The target was a bacterial gamma-glutamylcyclotransferase AIG2-like domain-containing protein.

Target sequence, possibly a single domain: MIKIHYFYFMRVDFMSKTYTEKLFSYGTLRYEKVQIANFGRKMQGQEDVLQGFKLTTIEIKNSAVVATSGDNFHPIISYTGNPSDKVPGIVFTISKEELAQADKYEVSEYKRVNVKLNSGVNAWVYINAQDLYGNNQAKS

Starting binder sequence: GLEELERENQRIERQYLRDIERMKRAREREYRRLMRAARREGGSPEAVYAYYLKAVDDDAHVLGNIFRYHINESWDAYEEALAQQ

In silico complex, binder last:
């Protein structure tokens, strides 16, 4: 708990972060409310597209996720390999610490993999955990 | 000035403390309800306690992020006003 006379020192933590990670979001992490809840800041990003994946919806019953997003139903993507299947989204540049926070926010229905976007940017993305895509990529 | 910044930050802190207390009470009620169900139905008291601890920690993390966001916005507004003088 922080006493009032120490307020002058609290802002430093956000100003010292190193933003080295790219995260492609097609879901609720694009919402400012969700960004503030998970990262403590609003984020700016760039529009991009992921090919070869198909977007559907999934019902998430965890009340904490519903409370921050305001919606029981969330987008989820699965690999199809079909170049006509495209997922629009936003690429954010975030820190490794923020990526770890995103991992905590995403429920067990999702796994994180690395992909190459239409722009040529390599980015992390959350996909269906049951998907076979990316099984040879990540070790952690 | 600094007095206005301090008053604004105190309001933000009071809201944060209220939100923490509301969250703790809600999670305690949920914990008691789930524990009663587990004892009645032969469930796992250990699993209910582990869920409770994780839920409180996750909620506190979220509330802390919201608090820090508003404090930083309050500081940004003050610094912008100061830079224009």
């Amino acid at each position: 708990m922080i006493k009032i006379h120490y307020f002058y020192f609290m802002r430093v933590d956000f100003m010292s972060k190193t933003y080295t990670e790219k995260l492609f979001s097609y879901g609720t992490l694009r919402y400012e409310k969700v960004q503030i809840a998970n990262f403590g800041r609003k984020m700016q990003g760039q529009e991009d597209v992921l090919q070869g994946f198909k977007l559907t919806t999934i019902e998430i019953k965890n009340s904490a996720v519903v409370a921050t997003s305001g919606d029981n139903f969330h987008p989820i993507i699965s690999y199809t390999g079909n170049p006509s299947d495209k997922v629009p989204g936003i690429v954010f540049t975030i820190s490794k610490e923020e990526l770890a926070q995103a991992d905590k926010y995403e429920v067990s229905e999702y796994k994180r993999v690395n992909v190459k976007l239409n722009s040529g940017v390599n980015a992390w993305v959350y996909i269906n955990a049951q998907d076979l895509y990316g099984n040879n990529q990540a070790k952690s | 000035g600094l007095e206005e910044l301090e008053r604004e930050n105190q309001r933000i802190e009071r809201q944060y403390l209220r939100d923490i207390e509301r969250m703790k009470r809600a999670r305690e009620r949920e914990y008691r309800r789930l524990m009663r169900a587990a004892r009645r139905e032969g469930g796992s008291p250990e699993a209910v306690y582990a869920y409770y601890l994780k839920a409180v920690d996750d909620d506190a993390h979220v509330l802390g992020n919201i608090f820090r966001y508003h404090i930083n916005e309050s500081w940004d507004a003050y610094e912008e006003a100061l830079a224009q003088q």

All structures and binding outcomes described here were predicted by computation, and none was measured.

The first design carried the change N65M. In the second helix of the starting binder, N65 hydrogen-bonded to the backbone of target A37 and N38 and lay against target A37 and G40. Introducing N65M was predicted to lower binding sharply, so the starting binder remained the reference, the best design so far and the basis for the next. The variant could not be placed reliably on the target. Methionine has no side-chain amide, and the loss of the backbone hydrogen bonds was the likely cause.

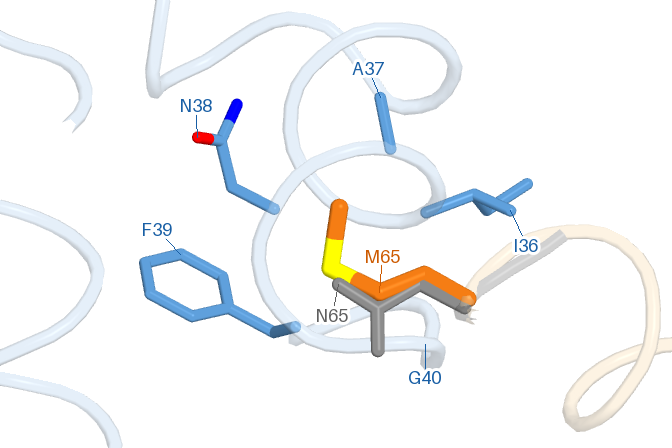
N65M overlaid on the reference pose, with the old side chain in gray, the new one in orange and target residues I36 to G40 in blue. These views use one predicted model apiece and draw its polar contacts as dashes; a bond that most other predictions lack is treated as absent in the text.

The next design, N65Q, lengthened the side chain facing target A37 and N38 by one methylene group while keeping its amide. The sequence containing N65Q was predicted to bind the target much more loosely and was set aside. No dependable binding mode emerged. An amide alone was apparently insufficient, probably because hydrogen bonds to a relatively rigid backbone require a particular reach and angle.

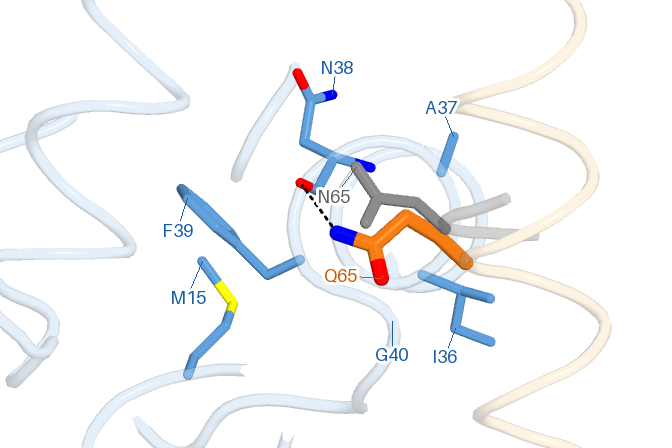
N65Q shown with target M15 and I36 to G40.

W75E replaced a tryptophan farther along the second helix, where it rested against target R11. On this target the change was a probable impairment, and it was not kept. E75 only grazed target F9. The binder also lost the contact of F67 with target F7, the hydrogen bond from Y69 to target K42 and the salt bridge from E79 to target R11. Glutamate can pair with arginine but did not do so here, which suggested that the broad indole ring suited this surface better than an added charge.

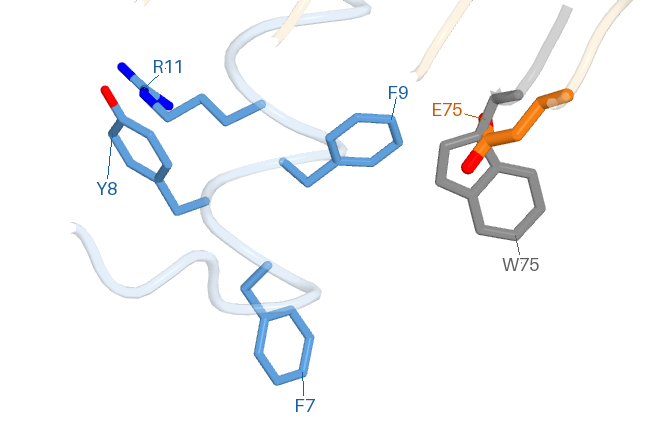
W75E shown with target F7, Y8, F9 and R11.

N65Y put an aromatic ring in place of the asparagine bonded to the backbone of target A37 and N38. Introducing it lowered predicted binding greatly, and the reference stood. The modelled complex was too uncertain for contacts to be assigned. Tyrosine can form hydrogen bonds, but its hydroxyl lies far beyond the reach of asparagine, and the ring probably did not fit so close to the target backbone.

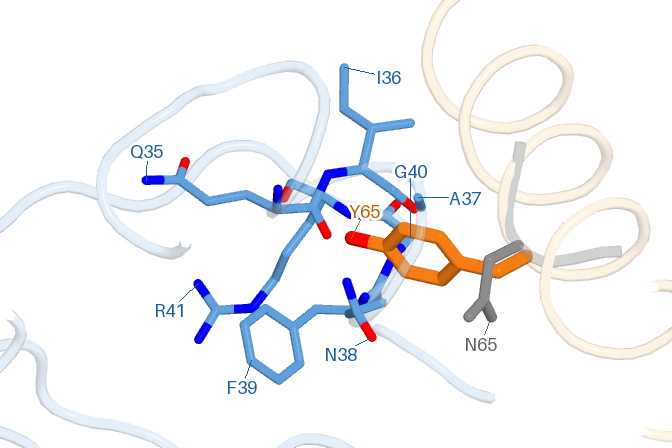
N65Y overlaid on the reference pose, with target residues Q35 to R41.

Y69L altered the binder tyrosine one helical turn from N65, which lay across target I36, G40 and K42 and hydrogen-bonded to K42. The sequence containing Y69L bound far more loosely in the prediction and was discarded. It had no well-defined position on the target. Leucine is hydrophobic but shorter and branched, so it may have been unable to cover the patch that the flat ring had occupied.

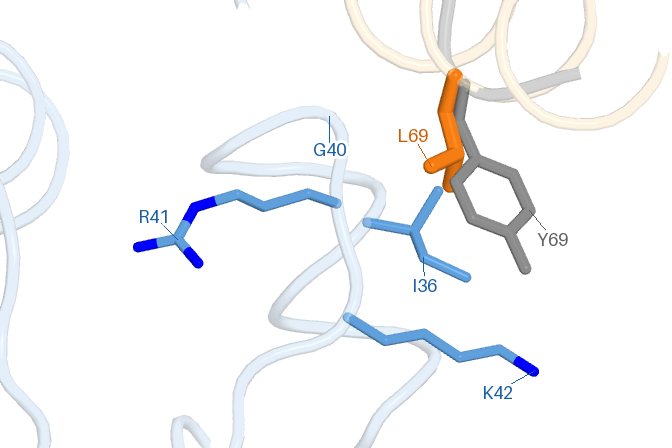
Y69L overlaid on the reference pose, with target I36, G40, R41 and K42.

N65I exchanged the asparagine beside target A37, N38 and G40 for a branched, nonpolar residue of similar size. The change was a probable severe impairment and was not retained. The prediction did not settle on a trustworthy arrangement of the two chains. Together with the methionine, glutamine and tyrosine designs, this implied that the site needed both the polar group of asparagine and its short reach.

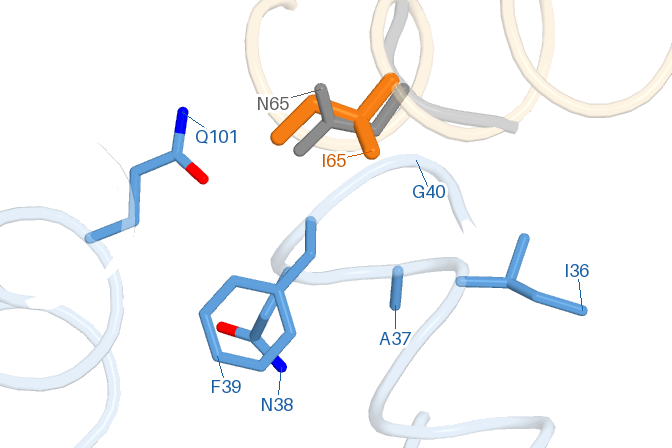
N65I overlaid on the reference pose, with target I36 to G40 and Q101.

Q10E placed a negative charge in the first helix of the binder, where Q10 had made no consistent contact with the target. Introducing Q10E was predicted to raise binding, and this design became the reference. E10 only brushed target F7. Binder R68 gained a contact with target M10, while F67 lost its contact with target F7 and Y69 lost its hydrogen bond to target K42, a bond that therefore seemed dispensable. Attraction to nearby target K3 may have helped, although no salt bridge from E10 appeared and the contacts did not clearly explain the gain.

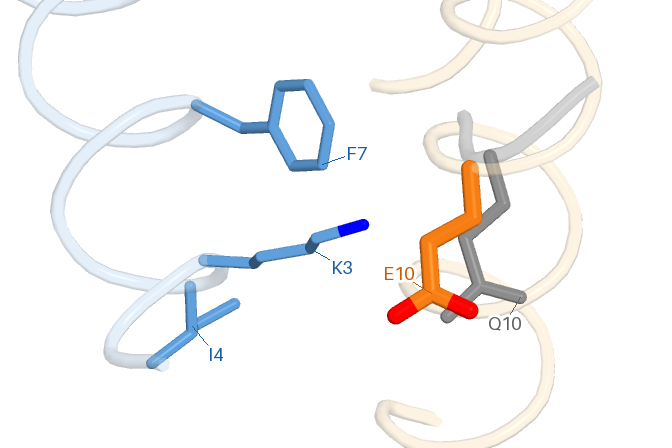
Q10E shown with target K3, I4 and F7.

On the Q10E background, H61F replaced a second-helix histidine that both touched and hydrogen-bonded to target Q101. The sequence containing H61F was predicted to bind about as tightly as the reference, which was kept. F61 still lay against target Q101, without the hydrogen bond, and the binder shifted. Binder E13 and I71 lost contact with target F7, and N72 lost a backbone hydrogen bond with target R11. Either ring seemed acceptable here, and the bond to Q101 did not appear essential.

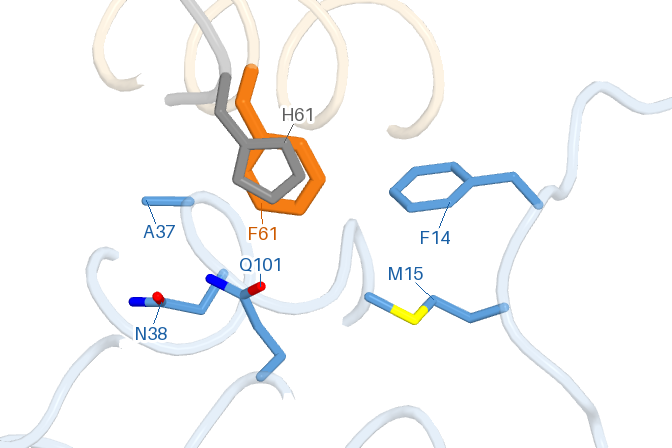
H61F shown with target F14, M15, A37, N38 and Q101.

Y51E, I66V and Y69F were made together in the second helix. Y51 had covered target loop residues N62, A64 and V65, I66 had grazed target I36, and Y69 had lain across target I36, G40 and K42. The combination was a probable impairment and was dropped. V66 and F69 preserved the earlier contacts, whereas E51 made no lasting contact. At target F7, binder W75 gained a contact and E13 lost one. Removing the ring from the target loop was a plausible cause, but none of these changes was tested alone.

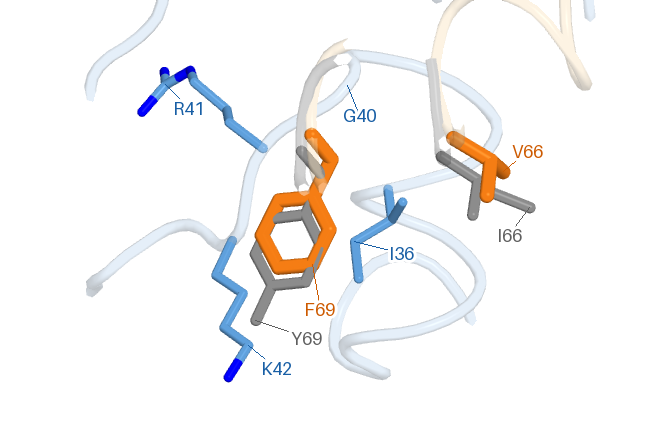
Y69F and I66V shown with target I36, G40, R41 and K42.

E10K reversed the charge of the binder glutamate that lightly touched target F7. Introducing E10K lowered computed binding, so E10 stayed. The new lysine lay close to target K3, where the two positive charges would be expected to repel. The predicted order at this position, glutamate ahead of both glutamine and lysine, was consistent with an electrostatic effect.

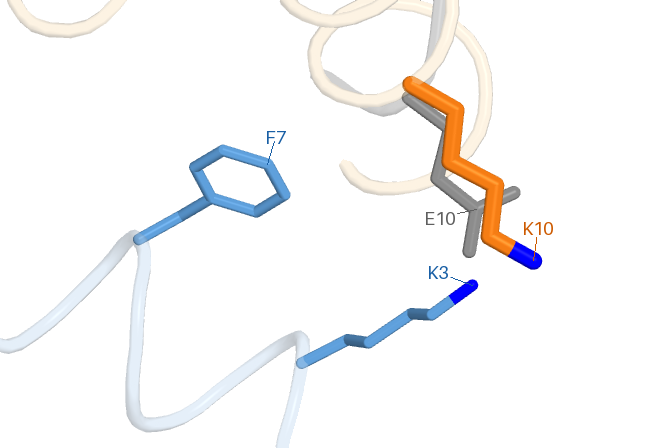
E10K shown with target K3 and F7.

D76Y replaced a second-helix aspartate that formed a salt bridge with target R11. The sequence containing D76Y was modelled as binding more loosely and was not carried forward. Y76 had no stable partner on the target, and binder N72 lost its backbone hydrogen bond with target R11. Elsewhere, binder L5 met target I4, E10 formed a salt bridge with target K3, and D58 met target Y105. These gains apparently did not make up for the interactions lost at the arginine.

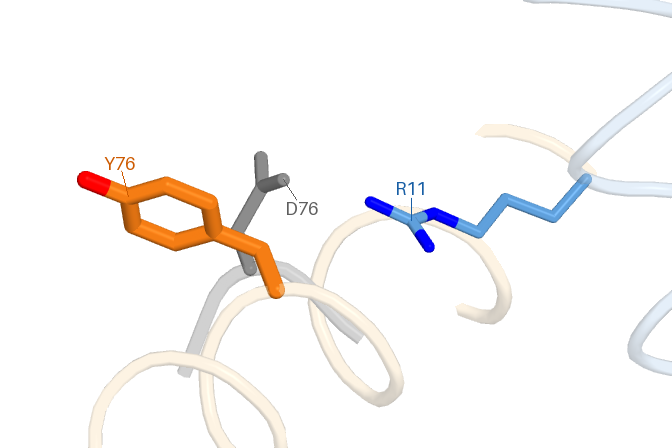
D76Y shown with target R11.

I66A, F67I and R68F changed consecutive residues of the second helix. In the reference, I66 was in marginal contact with target I36, F67 sat against target Y6 and M10, and R68 also touched target M10. On this target the set was a probable large impairment, and the reference was unchanged. No reliable complex was obtained. Disturbed packing around target M10 may have been responsible, although the effects of the individual changes could not be separated.

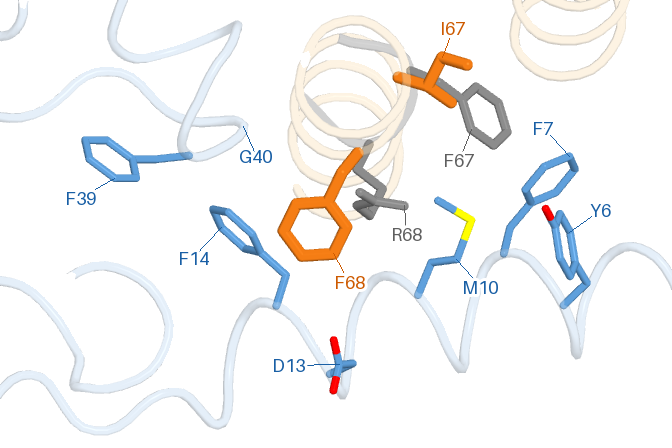
R68F and F67I overlaid on the reference pose, with target residues including Y6, F7, M10 and F14.

N72W enlarged a second-helix residue that made a backbone hydrogen bond with target R11 and rested on target F14. Introducing N72W was predicted to lower binding, and asparagine was retained. W72 kept both interactions and also packed against target R11, while binder L5 reached target I4. The contacts did not explain the decline, and they showed that more contact need not mean tighter predicted binding.

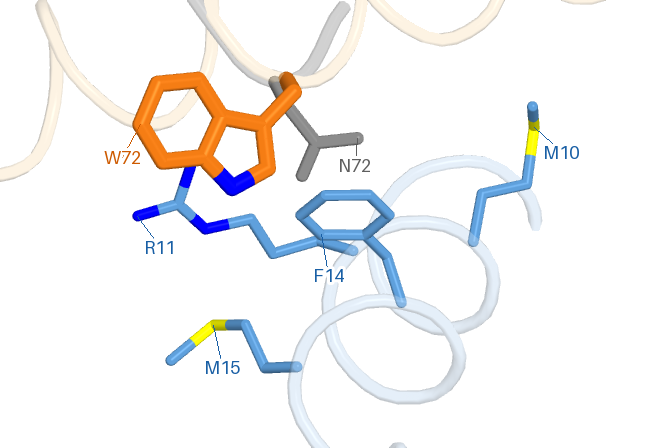
N72W shown with target M10, R11, F14 and M15.

L34V shortened a first-helix leucine that just reached target A64 and V65. The sequence containing L34V was expected to bind more loosely and was set aside. V34 no longer made consistent contact with the target, although binder W75 gained a contact with target F7. The shorter reach may have mattered, as may the lower tendency of valine to form helices.

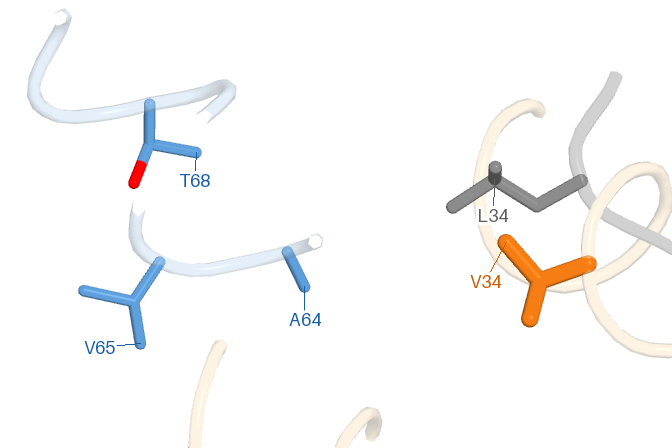
L34V shown with target A64, V65 and T68.

Another design combined Y69S, I71M and E79R in the second helix. Y69 had covered target I36, G40 and K42, I71 had sat against target F7 and M10, and E79 had formed a salt bridge with target R11. These changes amounted to a probable major impairment, and none was kept. The binder could not be positioned with any certainty. Serine removed the ring at position 69, and arginine put a positive charge where an acid had paired with target R11. Either could have contributed, and an effect of I71M could not be excluded.

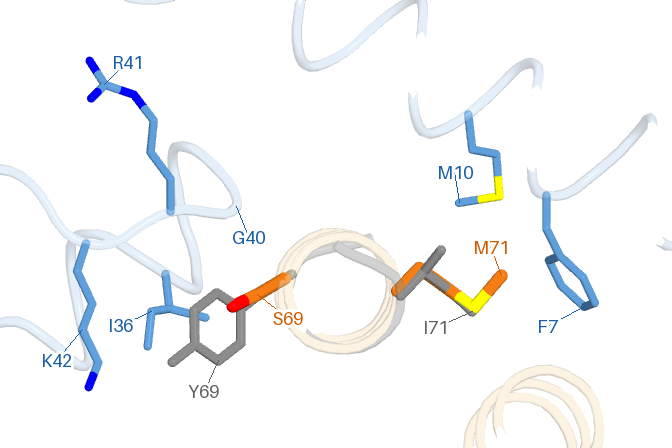
Y69S and I71M overlaid on the reference pose, with target F7, M10, I36 and G40 to K42.

E13P, A47V and N65D spanned both binder helices. In the first, E13 had formed a salt bridge with target K3 and touched target F7. In the second, A47 had grazed target A64, and N65 had bonded to the backbone of target A37 and N38. Introducing these changes lowered predicted binding sharply, leaving the reference in place. No credible binding mode was found. Proline tends to break helices, and the charged side chain of aspartate cannot donate hydrogen bonds as asparagine does, but the loss could not be assigned to any one change.

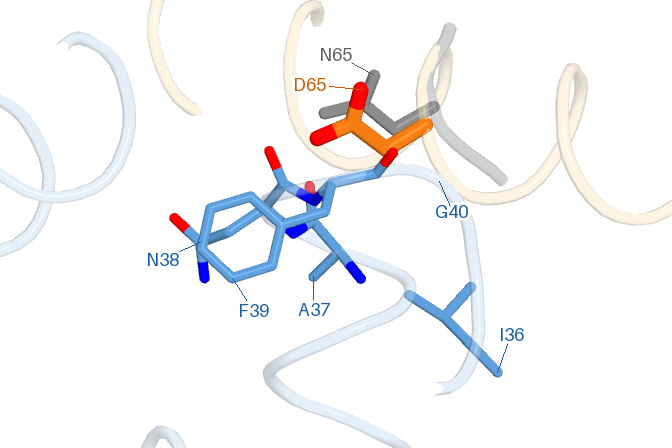
N65D overlaid on the reference pose, with target residues I36 to G40.

N9F replaced a first-helix asparagine that lay against target F7. The sequence containing N9F was predicted to bind the target more tightly and became the reference, now carrying both N9F and Q10E. Binder F9 contacted target I4 as well as F7. Binder F67 and W75 also gained contacts with target F7, while E13 lost its own. A nonpolar ring probably matched this hydrophobic face of the target helix better than an amide and helped gather aromatic side chains around F7.

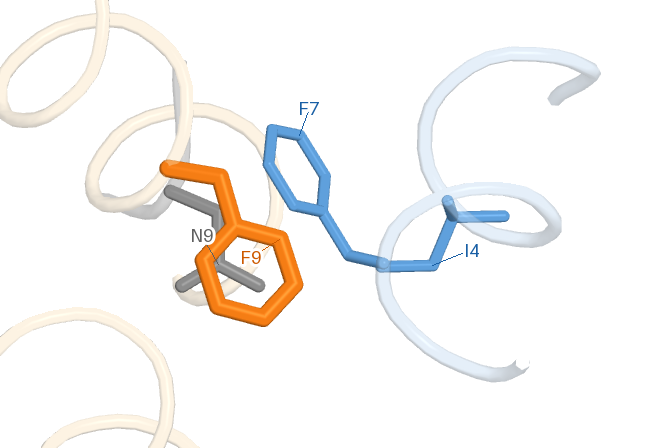
N9F shown with target I4 and F7.

A47E, D58K and I71V were then added to the second helix. In the reference, A47 touched target A64, D58 skimmed target Y105, and I71 sat against target F7 and M10. The combination was a probable improvement and was adopted. E47 hydrogen-bonded to target S63, K58 lay against target Y105, and V71 kept the contacts of isoleucine. In addition, binder Y51 gained contact with target V65, D57 met target Y105, and H61 hydrogen-bonded to target Q101. Closer engagement of the target loop and the helix bearing Y105 may have produced the gain, but no single change could be credited.

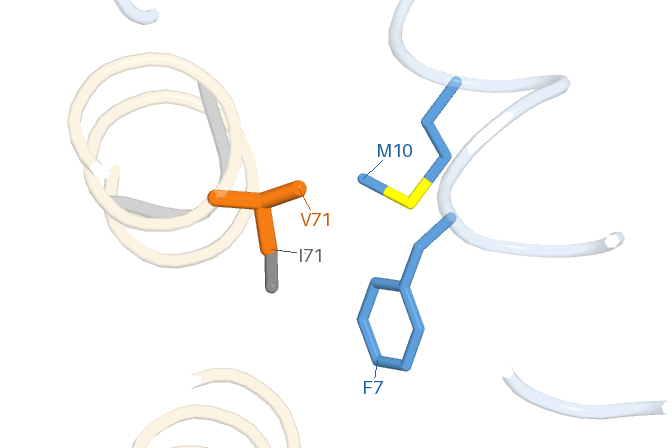
I71V shown with target F7 and M10.

The best design overall therefore carried N9F, Q10E, A47E, D58K and I71V. It was predicted to bind far better than the starting binder, and its interface was modelled with confidence.

Final binder sequence: GLEELEREFERIERQYLRDIERMKRAREREYRRLMRAARREGGSPEEVYAYYLKAVDKDAHVLGNIFRYHVNESWDAYEEALAQQ

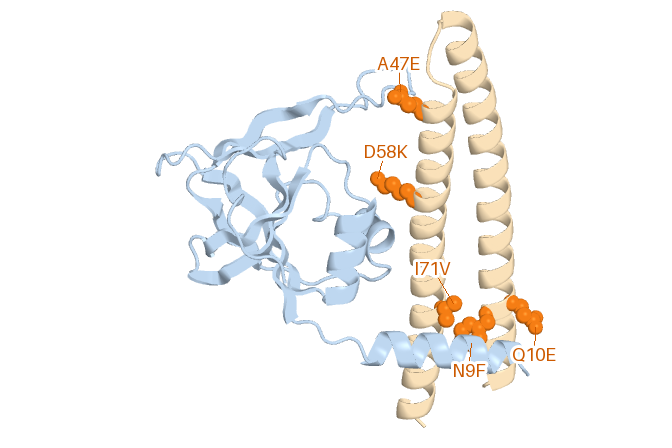
The whole final complex, with the target in pale blue, the binder in pale orange and the side chains that differ from the start as orange spheres.

The predictions most clearly favored asparagine at binder position 65, bonded to the backbone of target A37 and N38, and an aromatic ring at position 69 over target I36, G40 and K42. Around target R11 they favored binder W75, N72 and an acid at position 76, with E79 supplying a further salt bridge. The hydrophobic face formed by target I4, F7 and M10 was best served by phenylalanine at binder position 9, accompanied by F67 and an aliphatic residue at 71, with acidic residues at 10 and 13 near target K3. In the best design, binder L34, E47 and Y51 met the target loop from N62 to V65, while D57, K58 and H61 met the patch of target Q101, K104 and Y105. Support for E47, K58 and V71 applied only to the group.

The predictions argued against replacing binder N65, removing the rings at 69 or 75, giving up the acid at 76, placing a positive charge at 10, enlarging N72 to tryptophan or shortening L34 to valine. With less certainty, because the changes came in combinations, they also disfavored removing the ring at 51, altering positions 66 to 68 together, reversing the charge at 79 and putting proline in the first helix.